Side-chain changes in an antibody against a Nudix hydrolase domain-containing protein

The target is a Nudix hydrolase domain-containing protein: MHQDTFSGAKLMLFVGSQLLVIRRDHAPEIAFQGFLDFPGGGREKPESPVECVLRETYEEVGLTIAPDQLIWCCKNIRADGQTGWFFATHLSFDAALPVRFGGEGLGWSLVQPQAYLASADAIPHFKISLDKYLAFCQGQAPN

The starting antibody Fv, with heavy (H:) and light (L:) chains each numbered sequentially, is: VH: QITLKESGPTLVKPTQTLTLTCTVSGFSLTDYFVHWIRQPPGKALEWLGVIFGSSSTEYNAAFMSRLTITKDNSKNQVVLTMNNMDPVDTATYYCARSGDDSLELAYWGQGTLVTVSS VL: DIQMTQSPSSLSASVGDRVTITCKASQDINKLLAWYQQKPGKAPKLLIYDASNRQTGVPDRFSGSGYGTDFTFTISSLQPEDIATYFCQQYLEMPFTFGQGTKLEIK

Here is the predicted structure of the unmutated complex.
Amino acid sequence: MHQDTFSGAKLMLFVGSQLLVIRRDHAPEIAFQGFLDFPGGGREKPESPVECVLRETYEEVGLTIAPDQLIWCCKNIRADGQTGWFFATHLSFDAALPVRFGGEGLGWSLVQPQAYLASADAIPHFKISLDKYLAFCQGQAPN
Amino acid sequence: QITLKESGPTLVKPTQTLTLTCTVSGFSLTDYFVHWIRQPPGKALEWLGVIFGSSSTEYNAAFMSRLTITKDNSKNQVVLTMNNMDPVDTATYYCARSGDDSLELAYWGQGTLVTVSS
Amino acid sequence: DIQMTQSPSSLSASVGDRVTITCKASQDINKLLAWYQQKPGKAPKLLIYDASNRQTGVPDRFSGSGYGTDFTFTISSLQPEDIATYFCQQYLEMPFTFGQGTKLEIK
Repeated sequence: MHQDTFSGAKLMLFVGSQLLVIRRDHAPEIAFQGFLDFPGGGREKPESPVECVLRETYEEVGLTIAPDQLIWCCKNIRADGQTGWFFATHLSFDAALPVRFGGEGLGWSLVQPQAYLASADAIPHFKISLDKYLAFCQGQAPN
Repeated sequence: QITLKESGPTLVKPTQTLTLTCTVSGFSLTDYFVHWIRQPPGKALEWLGVIFGSSSTEYNAAFMSRLTITKDNSKNQVVLTMNNMDPVDTATYYCARSGDDSLELAYWGQGTLVTVSS
Repeated sequence: DIQMTQSPSSLSASVGDRVTITCKASQDINKLLAWYQQKPGKAPKLLIYDASNRQTGVPDRFSGSGYGTDFTFTISSLQPEDIATYFCQQYLEMPFTFGQGTKLEIK
């Protein structure tokens, strides 16, 4: 009944070893105003989580990413019961050269993933999803 | 059922190195952060540091010169090492796990009292 | 580091009373504040997270509110088992920091 219920999707977009982040607006209705966000956003129409994250990434940073470039995902159940999706992809610097800011937020930058985990500007549950991906990249613990 | 349990010596002498082990169950150490916190008798809690699922660490700057947190994911163990112990380091030491989607300290071990004296 | 200032430091109240404890952060911490209960010789127990969300299994008489720098914790009708020390904690930035605590006693 609620298998398709999701509120949004976010992309952990790596350019080389660094993570692309977007500084959120100070718009009054946005949670975590001024924090470091990932490309992505809310569900806007009947669409899958993959369609949502790819649409939002193009809108926000001008990159067209193919579905098969999304190499990992996880779900995050929010306090309100809605599902958020996180995806990961890796680009070379050459593939990321076309990045352009789409006008939402206060601009983009590249940060080290470990610096995001430590930052007071990082959105708390994004740290959890990023860290799960980083642990996955290091290989899986037996047990 | 999520549990954390601290173990290690309850008495150390000044200048010695403290080693405490946090044994966890009900979750994977690759999925969640584990923190170390201490509470000197009758005083406020002090956050010491965290080890992430990815094994990166962050330490409270007040302790970072003598503090190391490591883990063994397969043994479900997180290890606190604190060098050059002093009587002011006498405290109950806790390990704790973050919440599922937020960074509050949702699950705590029972704590272990460590006394530093000659 | 973000300092957390709690008041009062101690409080005496009767069963059935409404109890209010406040916490002030030295800088804006958004909603990233938790409230804990600690009974003597026991580990802290999470009651409230993100300023106002009750942890699973926490009775409805416990509540929290606030945003930014000023936060309030309330017990709507004090029960005998609520004798404890209560403290706030911010988790916006590391090191995470705690209030000094409010010792709650029953008259």

The structures and binding effects described here may be plausible, but all are computed rather than measured.

Problem. In CDR-H2, H:Ser54 hydrogen-bonds to target Asp131, makes backbone hydrogen bonds with Asp131 and Gln138, and touches Leu134 (unprefixed residues are the target's). What does H:Ser54Ile do?

Solution. Predicted affinity decreases. Isoleucine keeps the backbone bonds and adds packing against Gln114, Leu117, Ala135 and Gln138, but this apparently cannot repay the loss of the hydroxyl's bond to Asp131.

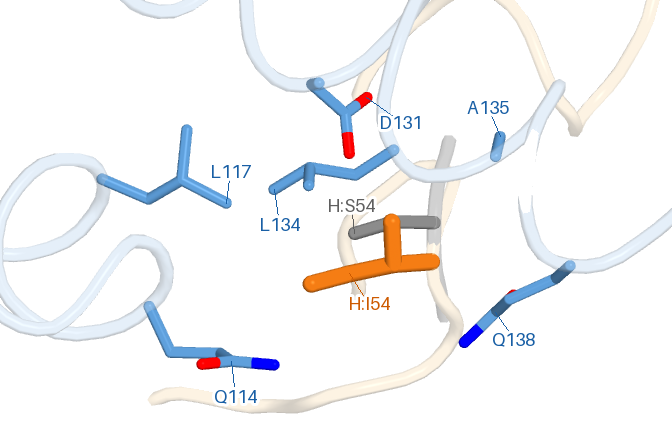
H:Ser54Ile, old side chain gray and new orange, with target residues including Asp131, Leu134 and Gln138 in blue. Only one of the repeated predictions is pictured each time, with dashes for its possible hydrogen bonds; only those that persist from model to model count as bonds in the text.

Problem. H:Phe33 in CDR-H1 lies against the helical residues Lys127, Ile128 and Asp131. How does H:Phe33Tyr fare?

Solution. It underperforms badly in silico, and no reliable binding arrangement emerges. The added hydroxyl may crowd the helix.

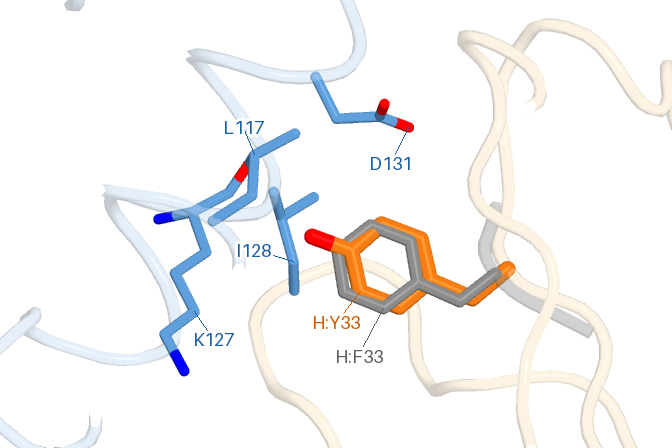
H:Phe33Tyr beside Lys127, Ile128 and Asp131.

Problem. H:Ser54Arg replaces the serine bonded to Asp131 with a long, positive side chain. What follows?

Solution. Predicted affinity decreases sharply, and the antibody's placement becomes uncertain. Although its charge complements aspartate, arginine is probably too long to reproduce serine's close hydrogen bond.

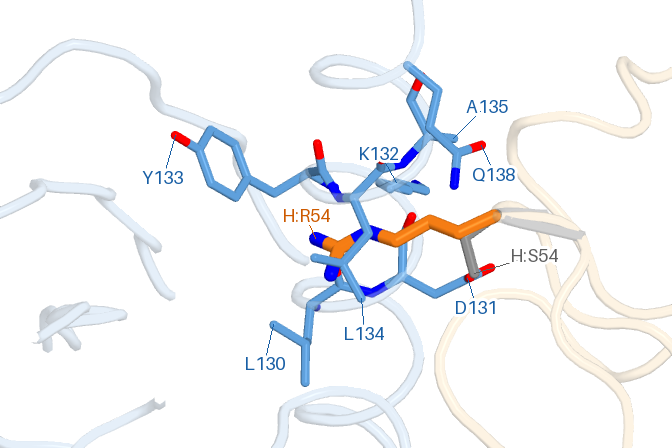
H:Ser54Arg overlaid on the working design's pose, near Asp131, Leu134 and Gln138.

Problem. H:Glu58 in CDR-H2 rests against Ala118. What is the effect of H:Glu58Trp?

Solution. The mutant greatly underperforms in silico, without a well-defined complex. A rigid indole may not fit where the flexible glutamate does.

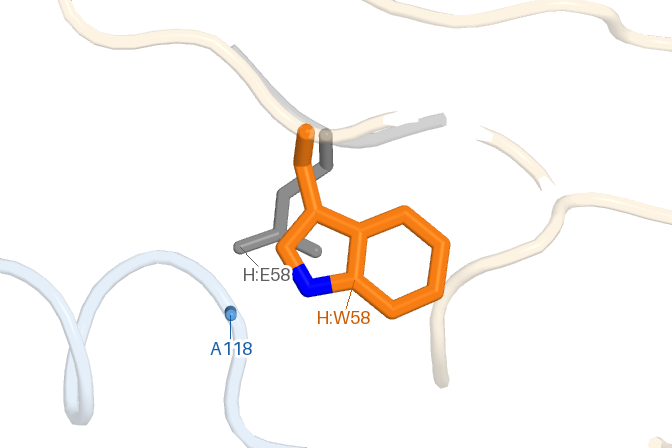
H:Glu58Trp next to Ala118.

Problem. H:Leu103 in CDR-H3 makes nonpolar contact with Pro124 and Ile128. How does H:Leu103Trp compare?

Solution. There is a large decrease in predicted affinity, and the docking is unresolved. This patch plausibly has room for leucine but not for a double ring.

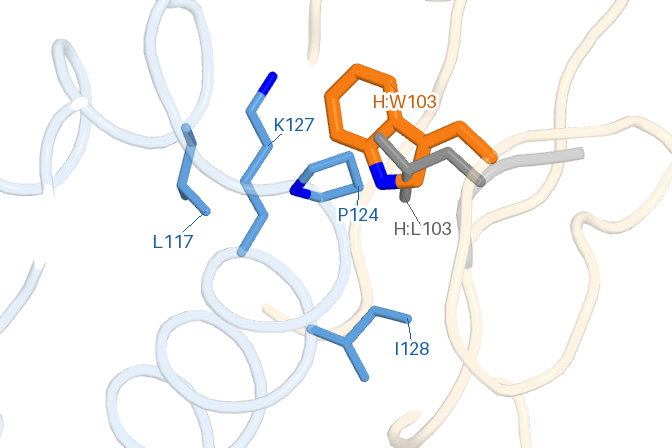
H:Leu103Trp with Pro124, Lys127 and Ile128.

Problem. H:Asp100, also in CDR-H3, only grazes Ile128. What happens with H:Asp100Phe?

Solution. Predicted affinity decreases steeply, leaving no dependable structure. The faint original contact does not explain this; perhaps aspartate supports the loop's shape.

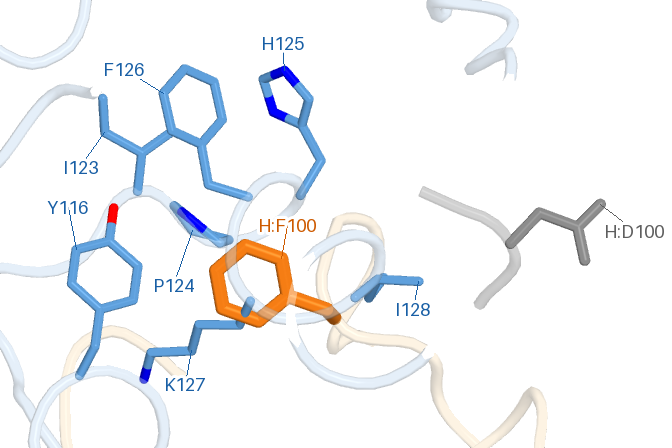
H:Asp100Phe superimposed on the working design's pose, near Pro124, His125 and Ile128.

Problem. In CDR-L1, L:Asn30 leans on Phe32 in a target loop. What comes of L:Asn30Ser?

Solution. It underperforms by a wide margin in silico and cannot be placed with confidence. Serine stays polar but may be too short to cover the ring.

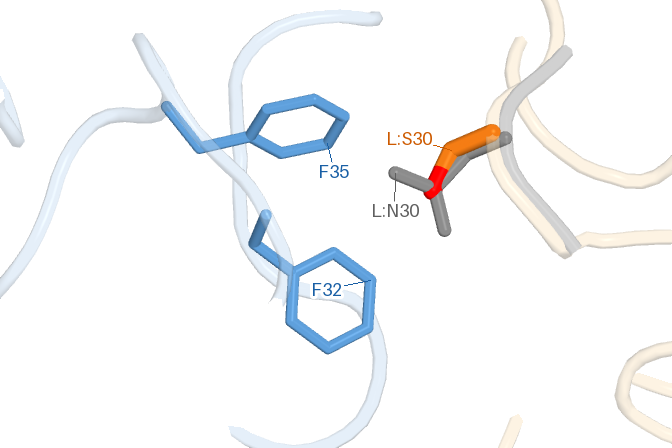
L:Asn30Ser beside Phe32 and Phe35.

Problem. H:Phe52 in CDR-H2 meets Leu117. How does the still hydrophobic H:Phe52Ile perform?

Solution. Predicted affinity decreases greatly, with no trustworthy pose. A shorter, branched side chain probably cannot supply the ring's reach and flat surface.

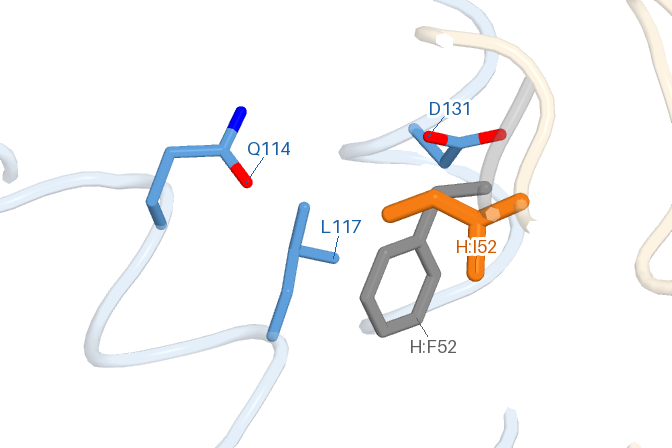
H:Phe52Ile among Gln114, Leu117 and Asp131.

Problem. H:Phe33Leu exchanges the ring lying against Lys127, Ile128 and Asp131 for an aliphatic group. What is the result?

Solution. Predicted affinity increases, and this mutant becomes the working design. Leucine merely brushes Asp131, but H:Phe52 now contacts Asp131, H:Ser54 reaches Ala135, and H:Asp101 gains a backbone hydrogen bond with Asn76. A smaller residue may let the surrounding loops settle closer, which also fits the tyrosine result.

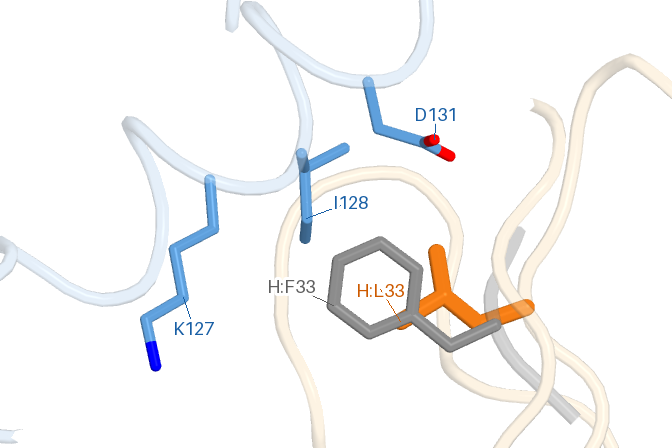
H:Phe33Leu facing Lys127, Ile128 and Asp131.

Problem. L:Met94 in CDR-L3 has no consistent contact with the target. What does L:Met94Phe do?

Solution. The mutant outperforms the working design in silico, so the change is kept. The ring lightly touches Leu117, Ala118 and Lys127, while H:Asp101 loses a salt bridge with Lys132. Phenylalanine may fill a gap, though such light contacts are an incomplete explanation.

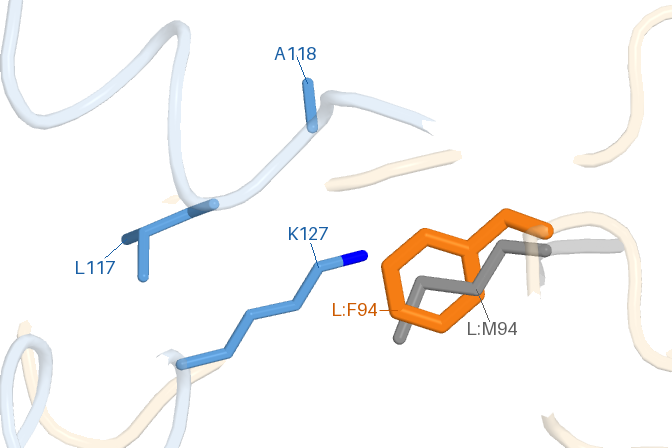
L:Met94Phe with Leu117, Ala118 and Lys127.

Problem. L:Tyr91 in CDR-L3 just reaches Pro124. How does L:Tyr91His fare?

Solution. It underperforms in silico. Histidine makes no lasting target contact, suggesting that the larger ring helps by reaching the proline or bracing nearby loops.

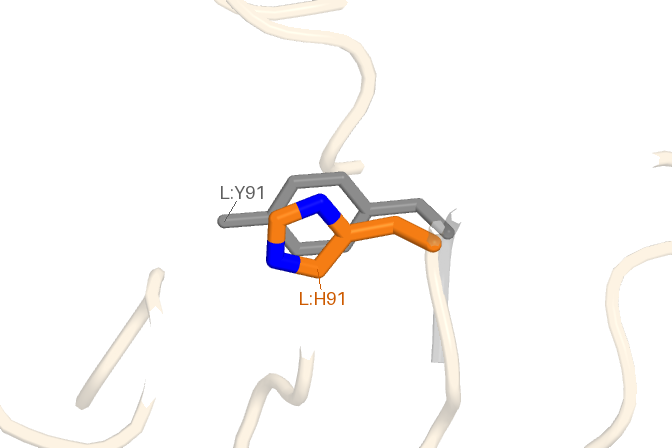
L:Tyr91His, with no target residue near enough to draw.

Problem. H:Glu58Asp shortens the side chain resting on Ala118 while keeping its charge. Which way does the prediction move?

Solution. Predicted affinity decreases. Aspartate only skims Ala118. Together with the tryptophan mutant, this suggests that the position needs reach without bulk.

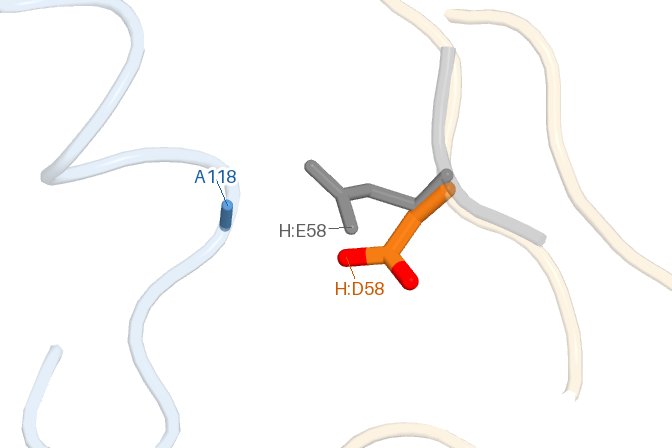
H:Glu58Asp beside Ala118.

Problem. L:Asn30Trp puts an aromatic group where asparagine meets target Phe32. What happens?

Solution. In silico it underperforms severely, and its binding mode is unclear. Since serine also fares poorly, the site seems to suit asparagine's intermediate size or its amide.

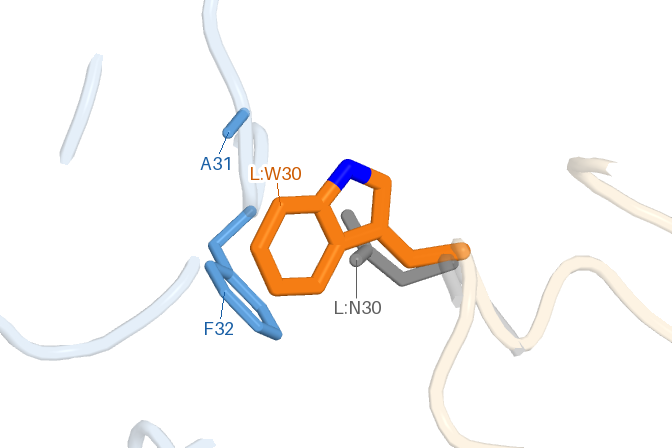
L:Asn30Trp overlaid on the working design's pose, near Ala31 and Phe32.

Problem. L:Glu93 in CDR-L3 sits against the loop residue Ala120. What is the effect of L:Glu93Ser?

Solution. Predicted affinity increases, and the change joins the working design. Serine also sits against Ala120, so the contacts do not explain the gain. A small neutral group may cost less than a carboxylate to shield from water.

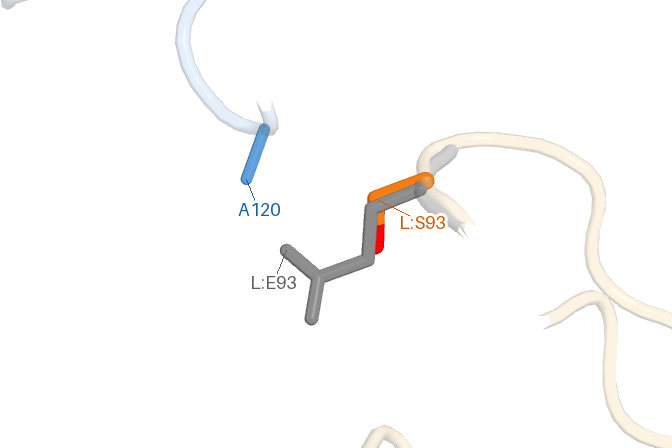
L:Glu93Ser next to Ala120.

Problem. H:Ser102 in CDR-H3 makes glancing contact with Ile128. How does H:Ser102Ile compare?

Solution. The mutant strongly underperforms in silico. Its contact with Ile128 remains marginal. H:Asp101 trades its backbone bond with Asn76 for another hydrogen bond to that residue and loses its packing on Ile77, while L:Asn53 loses Ala79. The branched side chain may disturb the loop's fit against the target strand.

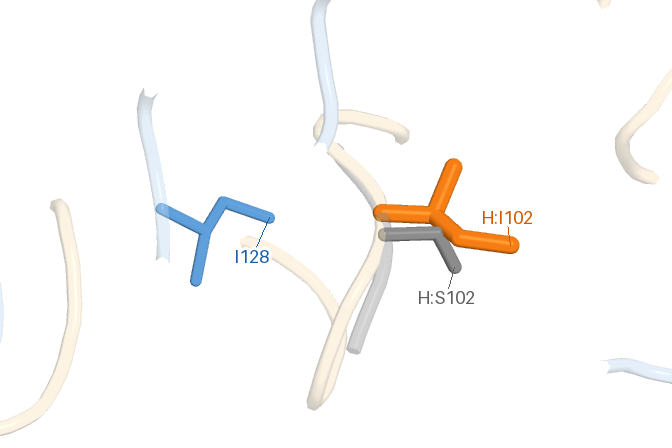
H:Ser102Ile near Ile128.

Problem. H:Gly53 in CDR-H2 forms a backbone hydrogen bond with Asp131. What does H:Gly53Gln bring?

Solution. A large decrease in predicted affinity follows. The bond survives, but the antibody shifts: H:Asp101 loses its backbone bond with Asn76 and its packing on Ile77, and H:Leu103 loses Pro124. Making room for a side chain here probably displaces CDR-H3.

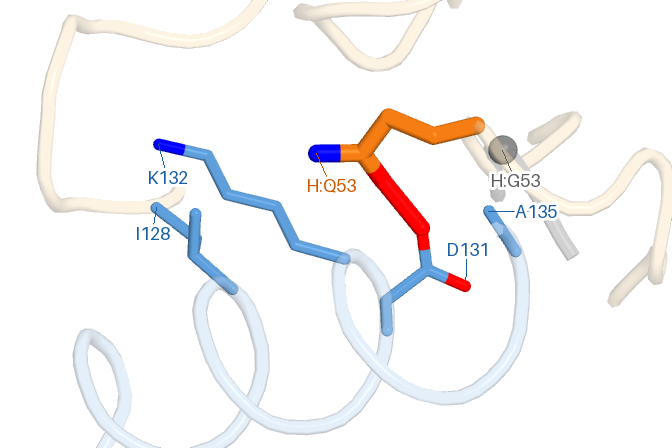
H:Gly53Gln among Ile128, Asp131, Lys132 and Ala135.

Problem. H:Ser54 still bonds with Asp131 and Gln138, and now touches both Leu134 and Ala135. How does H:Ser54Phe perform?

Solution. It underperforms heavily in silico. Phenylalanine contacts Gln114, Leu134 and Gln138 and retains the backbone bonds, but the hydroxyl's bond to Asp131 is gone. H:Asp101 also loses its backbone bond with Asn76, and L:Leu92 its contact with Pro124. Like isoleucine and arginine, it points to a need for a small hydrogen-bonding residue.

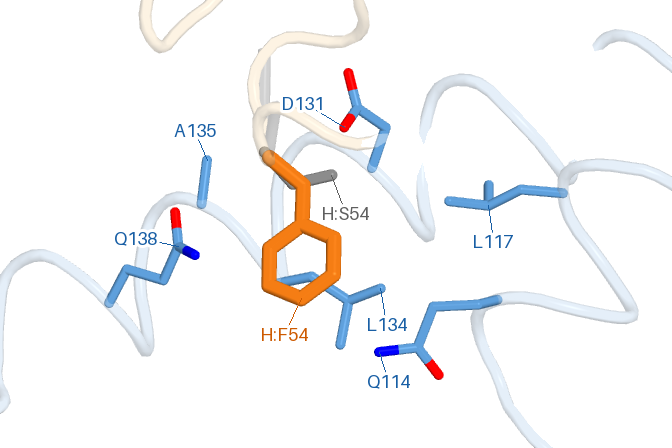
H:Ser54Phe with Gln114, Asp131, Leu134 and Gln138.

The best design overall carries H:Phe33Leu/L:Met94Phe/L:Glu93Ser, has a confidently modelled interface and far outperforms the start in silico: VH: QITLKESGPTLVKPTQTLTLTCTVSGFSLTDYLVHWIRQPPGKALEWLGVIFGSSSTEYNAAFMSRLTITKDNSKNQVVLTMNNMDPVDTATYYCARSGDDSLELAYWGQGTLVTVSS VL: DIQMTQSPSSLSASVGDRVTITCKASQDINKLLAWYQQKPGKAPKLLIYDASNRQTGVPDRFSGSGYGTDFTFTISSLQPEDIATYFCQQYLSFPFTFGQGTKLEIK

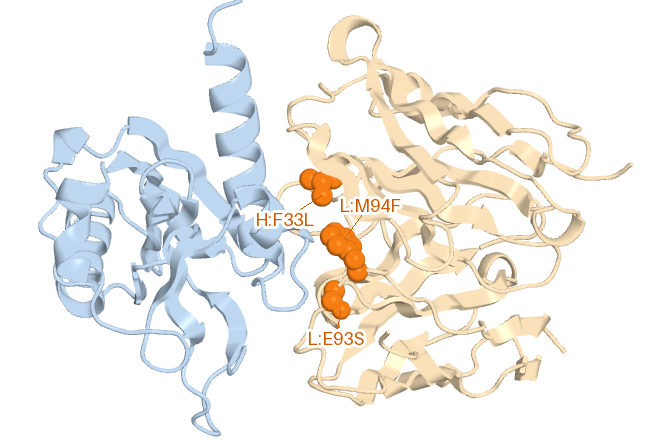
The final complex, target pale blue and antibody pale orange, with the side chains of H:Phe33Leu/L:Met94Phe/L:Glu93Ser as orange spheres.

The predictions favor a binder that fits CDR-H2 closely against the target's helices: an aromatic H:Phe52 on Leu117 and Asp131, a compact H:Gly53 and H:Ser54 bonded to Asp131, and a long, slender H:Glu58 reaching Ala118. In CDR-H3 they favor a medium aliphatic H:Leu103 on Pro124 and Ile128, with H:Asp101 held against Asn76 and Ile77 between small polar neighbors.

On the light chain, the modelled interface uses L:Asn30 and L:Leu32 to cover target Phe32, L:Leu92 to meet Phe35 and Pro124, and L:Tyr49 and L:Asn53 to contact Ala79; of these, only L:Asn30 is probed by changes. The predictions also prefer leucine to an aromatic at H:33, a small neutral residue at L:93, tyrosine at L:91 and phenylalanine at L:94. They disfavor added bulk in the heavy-chain loops, trimming H:Phe52 or H:Glu58, resizing L:Asn30, and giving up the serine hydrogen bond to Asp131 for extra packing.